Scientist: The surface our antibody Fv covers on the bacterial thiamine biosynthesis protein ThiS spans a short helix, neighbouring strands and loops.

The target is: MKLTVKLIGPLIYEGGFSEKALTLPGPMTAGELSAYVKIDKKRPTIITRNGKAVAAGDQLKDGDRVVISHIYSGG

The starting design is: VH: EVQLVQSGAEVKKPGASVKVSCKASGYTSTYYSDHWVRQAPGQGLEWIGGIGLKNGLIVYRRKFQGRVTMTADTSTSTVYMELSSLRSEDTAVYYCARIDPQEGTSVWGQGTLVTVSS VL: DVQVTQSPSSLSASVGDRVTITCRSSQSLSDSDYGNFLSWYLHKPGKAPQLLIYEASKRASGVPDRFSGSGSGTDFTLTISSLQPEDFATYYCMQEFDIPWTFGQGTKVEIK

Modelled complex:
């Protein structure tokens, strides 16, 4: 499965890249992709798929553009 | 509470190199990056580059590419910036900064004046 | 590279005045629901820069309530509701949406 991942702001320094095309070993959820690119599970994040926010359990599809950012607001 | 303490002021001639150190104390977070920023006399703040200590990502502003080297020594909690082929326009106060966006914190060193004159 | 531009470059004000500084980005500093990757700093000669506002609108720890930030996308504002003697300084916006991180040119707030 091939998709593009964009990391925003400070996550660039956690994941080690700003934007990257990935060939994944198989189907993944948004949360699994975040772990695959080495974002700490403890860090709260917002993930979008093609510009729409998704839950960690939501499936990704071939050709998706996925953007990952951490959450600033929690309260 | 993190403190960043920088090395002392330097006077250099054009063509020389300078290496500025930034020692961190009192910090335990793993979700930060370290950055170097300078301010030339009468000018604004200018970002030079950043280093992510978790994965070793280093990014330099294109203007400094080829002249700047940033390194980290995790055993001493010290990050370094070396600027080579110095010119008079490199005269500035150089700051290190540690940014932890999850906590909304940005901690800066006291600054290091580097003067480049003939 | 993402550019950010401040307005005005300088202003004169009295203690108690309301001060407004704007920052405009060459491209959006947000993506969908993430919030905005724009920070505001205060800088005085001989001192380190001090973070005032992060994520466009959140005050850093210890920053007084008179400082507020607003805006989204490409247009951002820092407001000082009642200027105090210690607020005479140069203010910078900084985008941290993407590398390289960039600062605005600064806004010097001077005593009238």
């Amino acid at each position: 499965m091939k998709l593009t991942v964009k990391l925003i702001g400070p996550l660039i320094y956690e994941g080690g890249f700003s934007e990257k095309a990935l060939t994944l070993p198989g189907p993944m959820t948004a949360g699994e992709l975040s772990a695959y690119v080495k974002i700490d599970k403890k860090r709260p994040t917002i993930i979008t798929r093609n510009g729409k926010a998704v839950a960690a359990g939501d499936q990704l599809k071939d050709g998706d553009r996925v953007v990952i950012s951490h959450i600033y607001s929690g309260g | 509470e993190v403190q960043l303490v920088q090395s002392g002021a330097e006077v250099k001639k054009p063509g020389a190199s300078v290496k500025v150190s930034c020692k961190a104390s009192g910090y335990t977070s793993t979700y930060y990056s370290d950055h170097w920023v300078r301010q030339a006399p009468g000018q604004g703040l200018e970002w030079i580059g950043g280093i992510g200590l978790k994965n070793g990502l280093i990014v330099y502003r294109r203007k400094f590419q080829g002249r700047v080297t940033m390194t980290a020594d995790t055993s001493t909690s010290t990050v370094y910036m070396e600027l080579s082929s110095l010119r008079s326009e490199d005269t500035a106060v150089y700051y290190c900064a540690r940014i932890d966006p999850q906590e909304g914190t940005s901690v800066w060193g006291q600054g290091t004046l580097v003067t480049v004159s003939s | 590279d993402v550019q950010v531009t401040q307005s005005p470059s300088s202003l004169s004000a009295s203690v108690g005045d309301r001060v407004t500084i704007t920052c405009r980005s060459s491209q959006s500093l947000s993506d969908s629901d993430y919030g905005n990757f724009l920070s505001w700093y205060l800088h005085k000669p001989g001192k380190a820069p001090q973070l005032l506002i992060y994520e466009a609108s959140k005050r850093a720890s210890g920053v007084p309530d008179r400082f507020s930030g607003s805006g989204s996308g490409t247009d951002f504002t820092l407001t000082i509701s009642s200027l105090q003697p210690e607020d005479f300084a140069t203010y910078y916006c900084m985008q941290e949406f993407d590398i390289p991180w960039t600062f605005g040119q600064g806004t010097k707030v001077e005593i009238k």

Colleague: All structures and outcomes here are computed, so experiments might show something different. H: and L: mark the binder's heavy and light chains, target residues have no prefix, and numbering is sequential along each chain.

Scientist: What do H:G52D and L:F97R do together?

Colleague: They underperform in silico. H:G52 grazes Y13, while L:F97 rests on I8 and shares a backbone hydrogen bond with G9. The edited binder has no reliable pose. Charges may suit these snug spots poorly, but neither edit can be blamed alone.

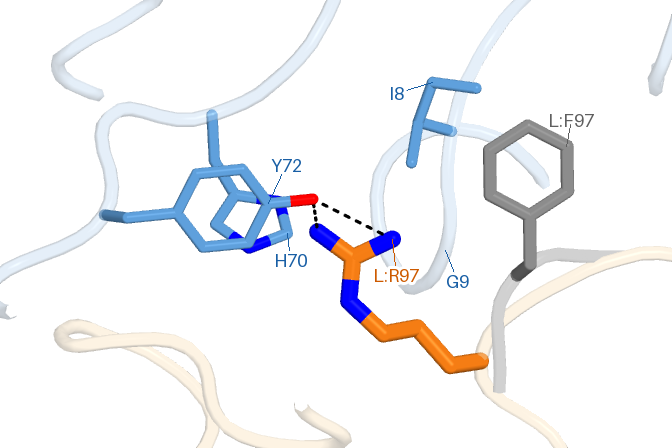
L:F97R near I8, G9, H70 and Y72, with the old side chain gray, the new one orange and target residues blue. The close-ups each come from a single predicted structure, whose polar contacts are dashed; a bond that most other predictions lack is treated as absent in the text.

Scientist: What about H:Y31E?

Colleague: Computed binding goes down. The tyrosine lies against E14, D40 and R43 and hydrogen-bonds to D40. The new pose is uncertain, but E14 and D40 plausibly repel a glutamate.

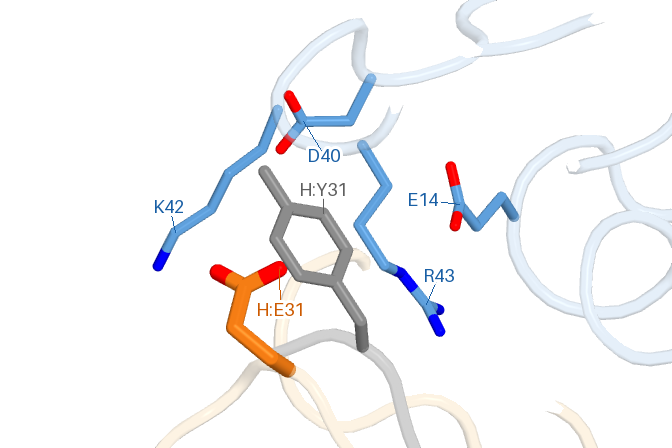
H:Y31E near E14, D40 and R43.

Scientist: And H:S33R?

Colleague: It is predicted to be damaging, so the starting design remains the incumbent. The small serine fits against Y13. Arginine probably crowds that ring, though no dependable pose shows this.

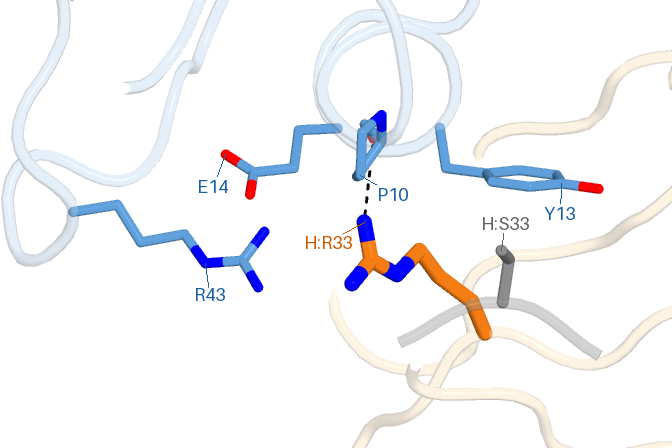
H:S33R near P10, Y13, E14 and R43.

Scientist: How does L:G35V fare?

Colleague: It is superior by the score and becomes the incumbent. Glycine makes no lasting contact, whereas valine meets I71, a hydrophobic pairing that may explain the gain. L:E55 also acquires a hydrogen bond to H70.

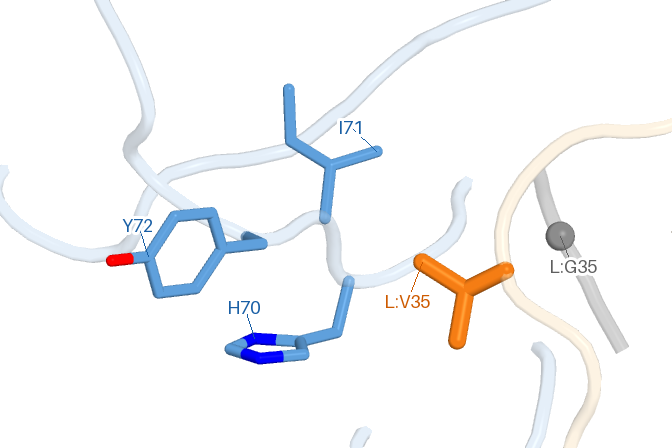
L:G35V beside H70, I71 and Y72.

Scientist: What happens with L:K58N?

Colleague: It is predicted to be tolerated, but the incumbent stays. Lysine leans on Y72 and the shorter asparagine only brushes it, suggesting that this contact contributes little.

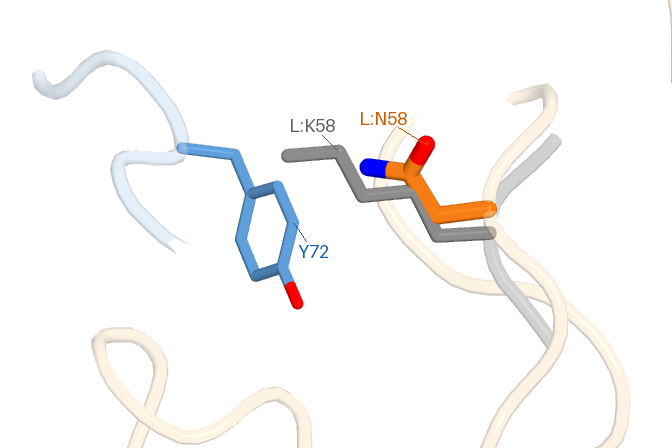
L:K58N beside Y72.

Scientist: And L:E96T?

Colleague: Computed binding is about level, and the edit is dropped. Both side chains just skim G9 and P10. H:D100 gains a salt bridge with R43, perhaps offset by H:Y31 leaving E14 and H:K54 losing its hydrogen bond to the K38 backbone.

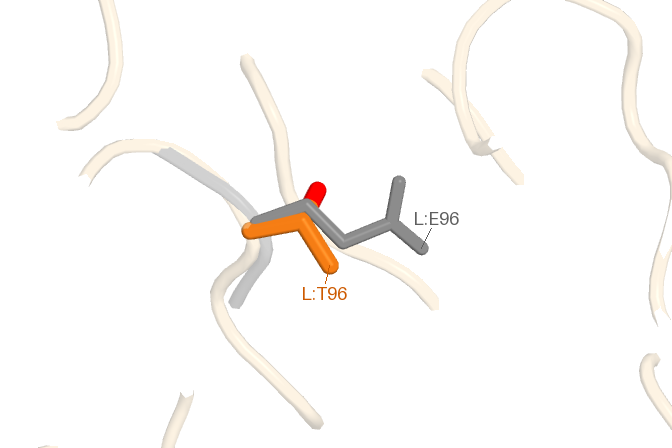
L:E96T, with no target residue close enough to draw.

Scientist: What about H:L57Y with L:E96D?

Colleague: The pair outperforms in silico and is kept. Tyrosine covers I12, Y13 and G16 as leucine does, and L:D96 remains marginal at G9 and P10. L:F37 trades H70 for G9, while H:K54 loses its E14 packing and K38 hydrogen bond. A broad ring may suit the helix end, but the contacts don't clearly explain the gain.

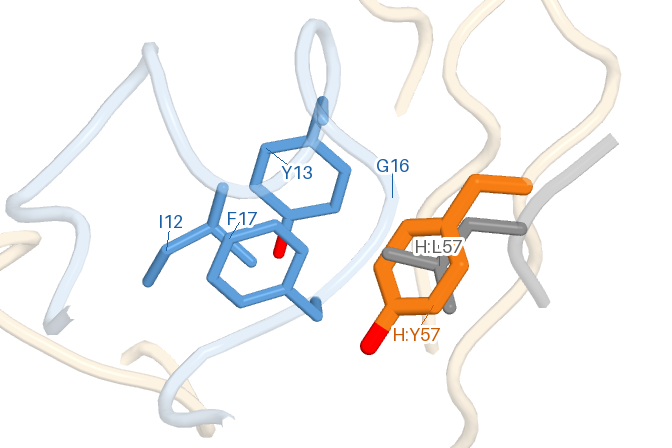
H:L57Y near I12, Y13, G16 and F17.

Scientist: How does the trial of L:Y34R, L:F37L and L:I99F go?

Colleague: It is far inferior by the score and is discarded. In the incumbent, L:Y34 touches I46, L:F37 covers I8, G9 and P10, and L:I99 meets I12, Y13 and S18. No trustworthy pose emerges afterwards. Lost aromatic packing, added charge or crowding could each be responsible.

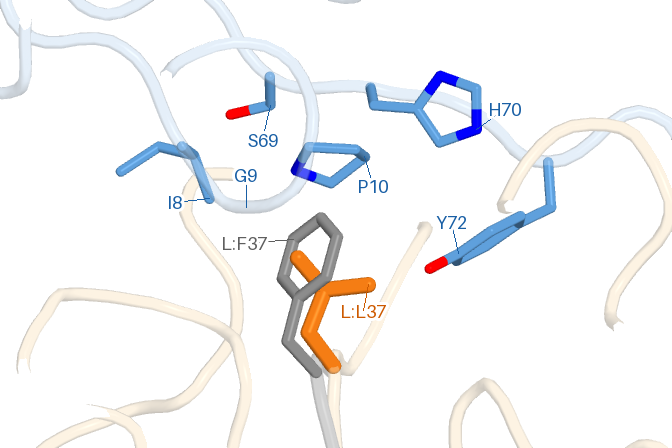
L:F37L near I8, G9, P10 and H70.

Scientist: And H:Y57F with L:Y34G?

Colleague: Computed binding goes down sharply, so neither is kept. H:F57 retains the tyrosine's contacts and adds F17, while L:G34 gives up I46. Nearby, L:D33 moves onto I46 and L:D31 shifts from T48 and V67 to S69. Removing the L:Y34 ring and loosening its loop seems the likelier cause, although that edit isn't isolated.

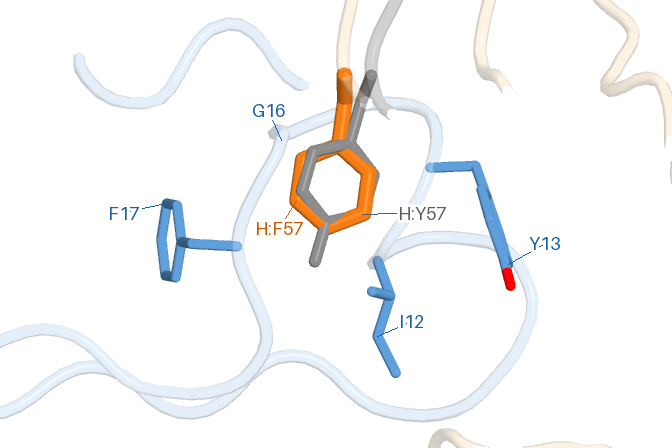
H:Y57F near I12, Y13, G16 and F17.

Scientist: What comes of H:I99Y, H:P101I and L:D31F?

Colleague: Together they are predicted to be advantageous, giving a new incumbent. H:Y99 reaches P10, where isoleucine has no stable contact. H:I101 keeps the proline's contact with P10 and adds Y13. L:D31 touches V67 and hydrogen-bonds to T48, whereas L:F31 spreads across I8, I46, T48, V67 and S69. Elsewhere, H:K54 gains hydrogen bonds to the E14 and K38 backbones, and L:D98 loses one to S18. Fuller coverage of largely nonpolar surface probably helps, though the credit can't be divided.

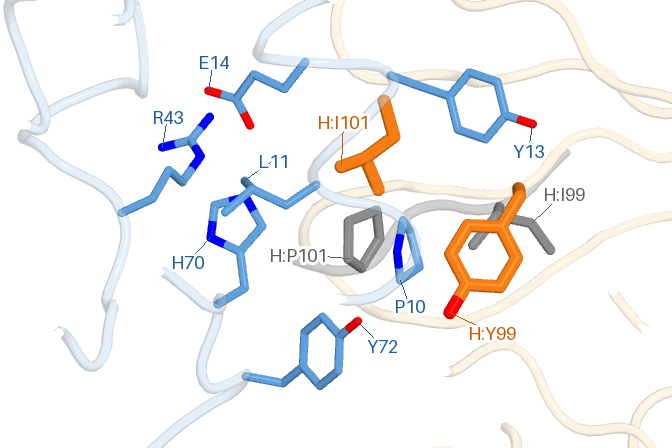
H:P101I and H:I99Y near P10, L11, Y13 and H70.

Scientist: What does H:Q102G do?

Colleague: It is about even by the score and isn't adopted. Glutamine rests against R43, while glycine only grazes R43, Y72 and S73. Other residues may compensate: H:I101 trades Y13 for R43, L:F37 meets H70 and L:Y54 meets Y72.

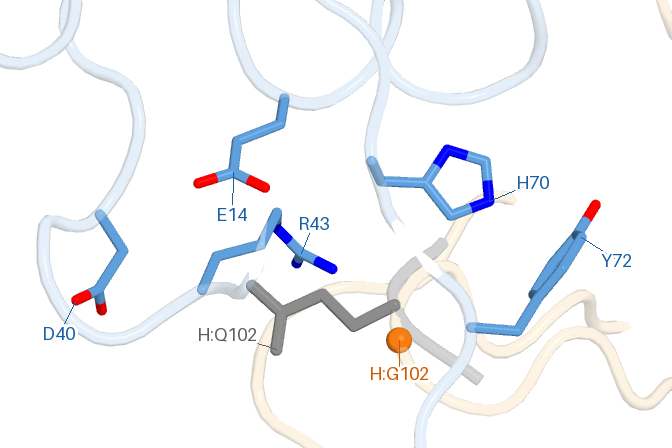
H:Q102G near R43, H70 and Y72.

Scientist: And H:K54R combined with H:Q102G?

Colleague: Computed binding hardly moves, and the incumbent stands. Arginine forfeits the lysine's hydrogen bonds to the E14 and K38 backbones, and glycine again loosens contact with R43. A hydrogen bond from H:N55 to the Y13 backbone, with light-chain packing at H70 and Y72, may balance this.

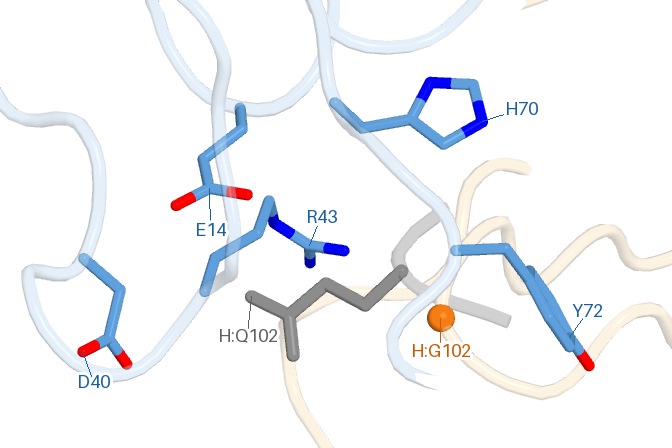
H:Q102G near E14, D40 and R43.

Scientist: What about H:Q102G, L:K58N and L:I99T?

Colleague: This combination outperforms in silico and is carried forward. Glycine again gives up close packing with R43, L:N58 skims Y72 much as lysine does, and L:T99 brushes I12 and Y13 where isoleucine brushes I12. H:I101 gains E14 and L:F37 gains H70, so the benefit may be indirect. The first two edits are neutral separately, which hints at L:I99T or a joint effect.

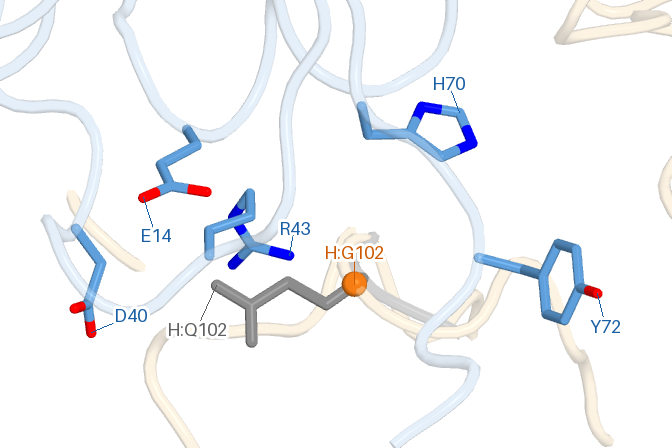
H:Q102G with E14, R43, H70 and Y72.

Scientist: How does H:T105F fare?

Colleague: Computed binding goes up, and the edit joins the incumbent. Neither side chain holds a contact with the target. However, H:I101 exchanges Y13 and E14 for H70, L:Y34 reaches I71, L:V35 reaches H70, and L:D96 leaves P10. The ring may reposition the binder's loops.

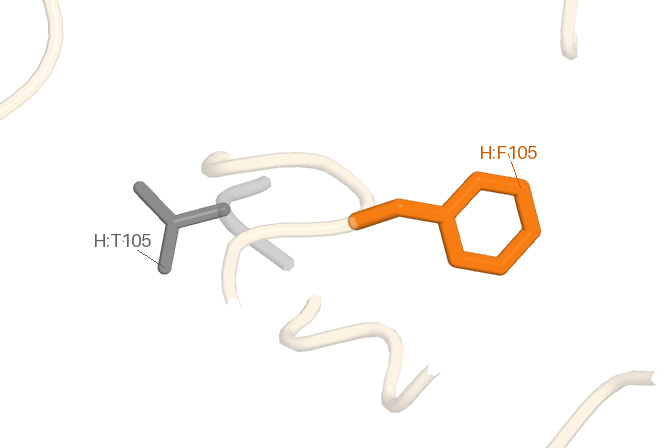
H:T105F, with the old binder laid onto the new pose and no target residue close enough to draw.

Scientist: And H:D34M?

Colleague: It is predicted to be tolerated, without displacing the incumbent. Neither residue engages the target steadily, and L:Y34 loses I71 at little apparent cost.

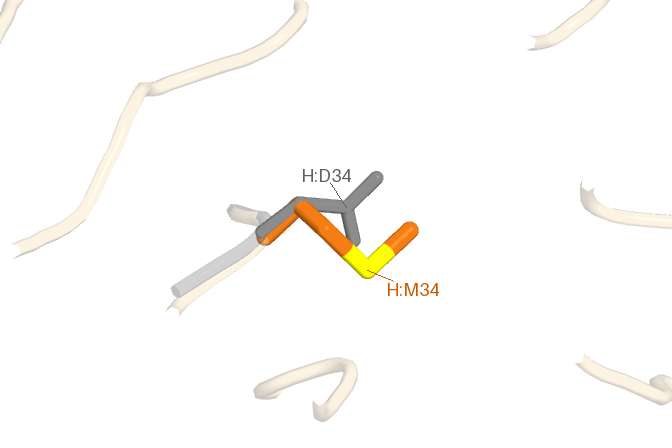
H:D34M, with no target residue near enough to show.

Scientist: Which design is best overall?

Colleague: The one carrying H:L57Y, H:I99Y, H:P101I, H:Q102G, H:T105F, L:D31F, L:G35V, L:K58N, L:E96D and L:I99T. It is far superior to the start by the score, and its interface is confidently predicted.

Its sequence is: VH: EVQLVQSGAEVKKPGASVKVSCKASGYTSTYYSDHWVRQAPGQGLEWIGGIGLKNGYIVYRRKFQGRVTMTADTSTSTVYMELSSLRSEDTAVYYCARYDIGEGFSVWGQGTLVTVSS VL: DVQVTQSPSSLSASVGDRVTITCRSSQSLSFSDYVNFLSWYLHKPGKAPQLLIYEASNRASGVPDRFSGSGSGTDFTLTISSLQPEDFATYYCMQDFDTPWTFGQGTKVEIK

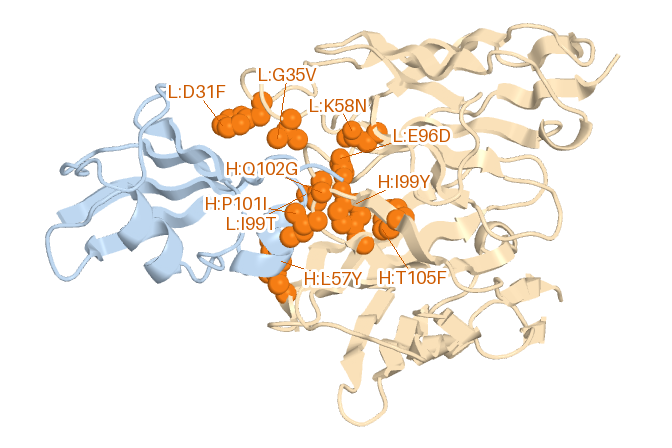
The whole final complex, target pale blue and binder pale orange, with side chains that differ from the start as orange spheres.

Scientist: So what does this target want from a binder?

Colleague: The predictions favor aromatic and hydrophobic coverage. L:F31, L:Y34, L:F37 and L:F97 cover the strand surface around I8 and I46, with L:V35 at H70 and I71. On the helix, H:Y99, H:I101 and L:W101 meet P10, while H:Y57 covers I12 and Y13. Several of these arrive in combinations, so their individual worth is uncertain. Hydrogen bonds complete the interface: H:Y31 to D40, H:K54 and H:N55 to the target backbone, and L:E55 to H70.

The predictions also favor phenylalanine at H:105, away from direct contact, and allow some latitude at H:102, L:58 and L:96. They argue against an acid at H:31, a bulky charged residue at H:33, and combinations that strip the rings from L:34, L:37 or L:97.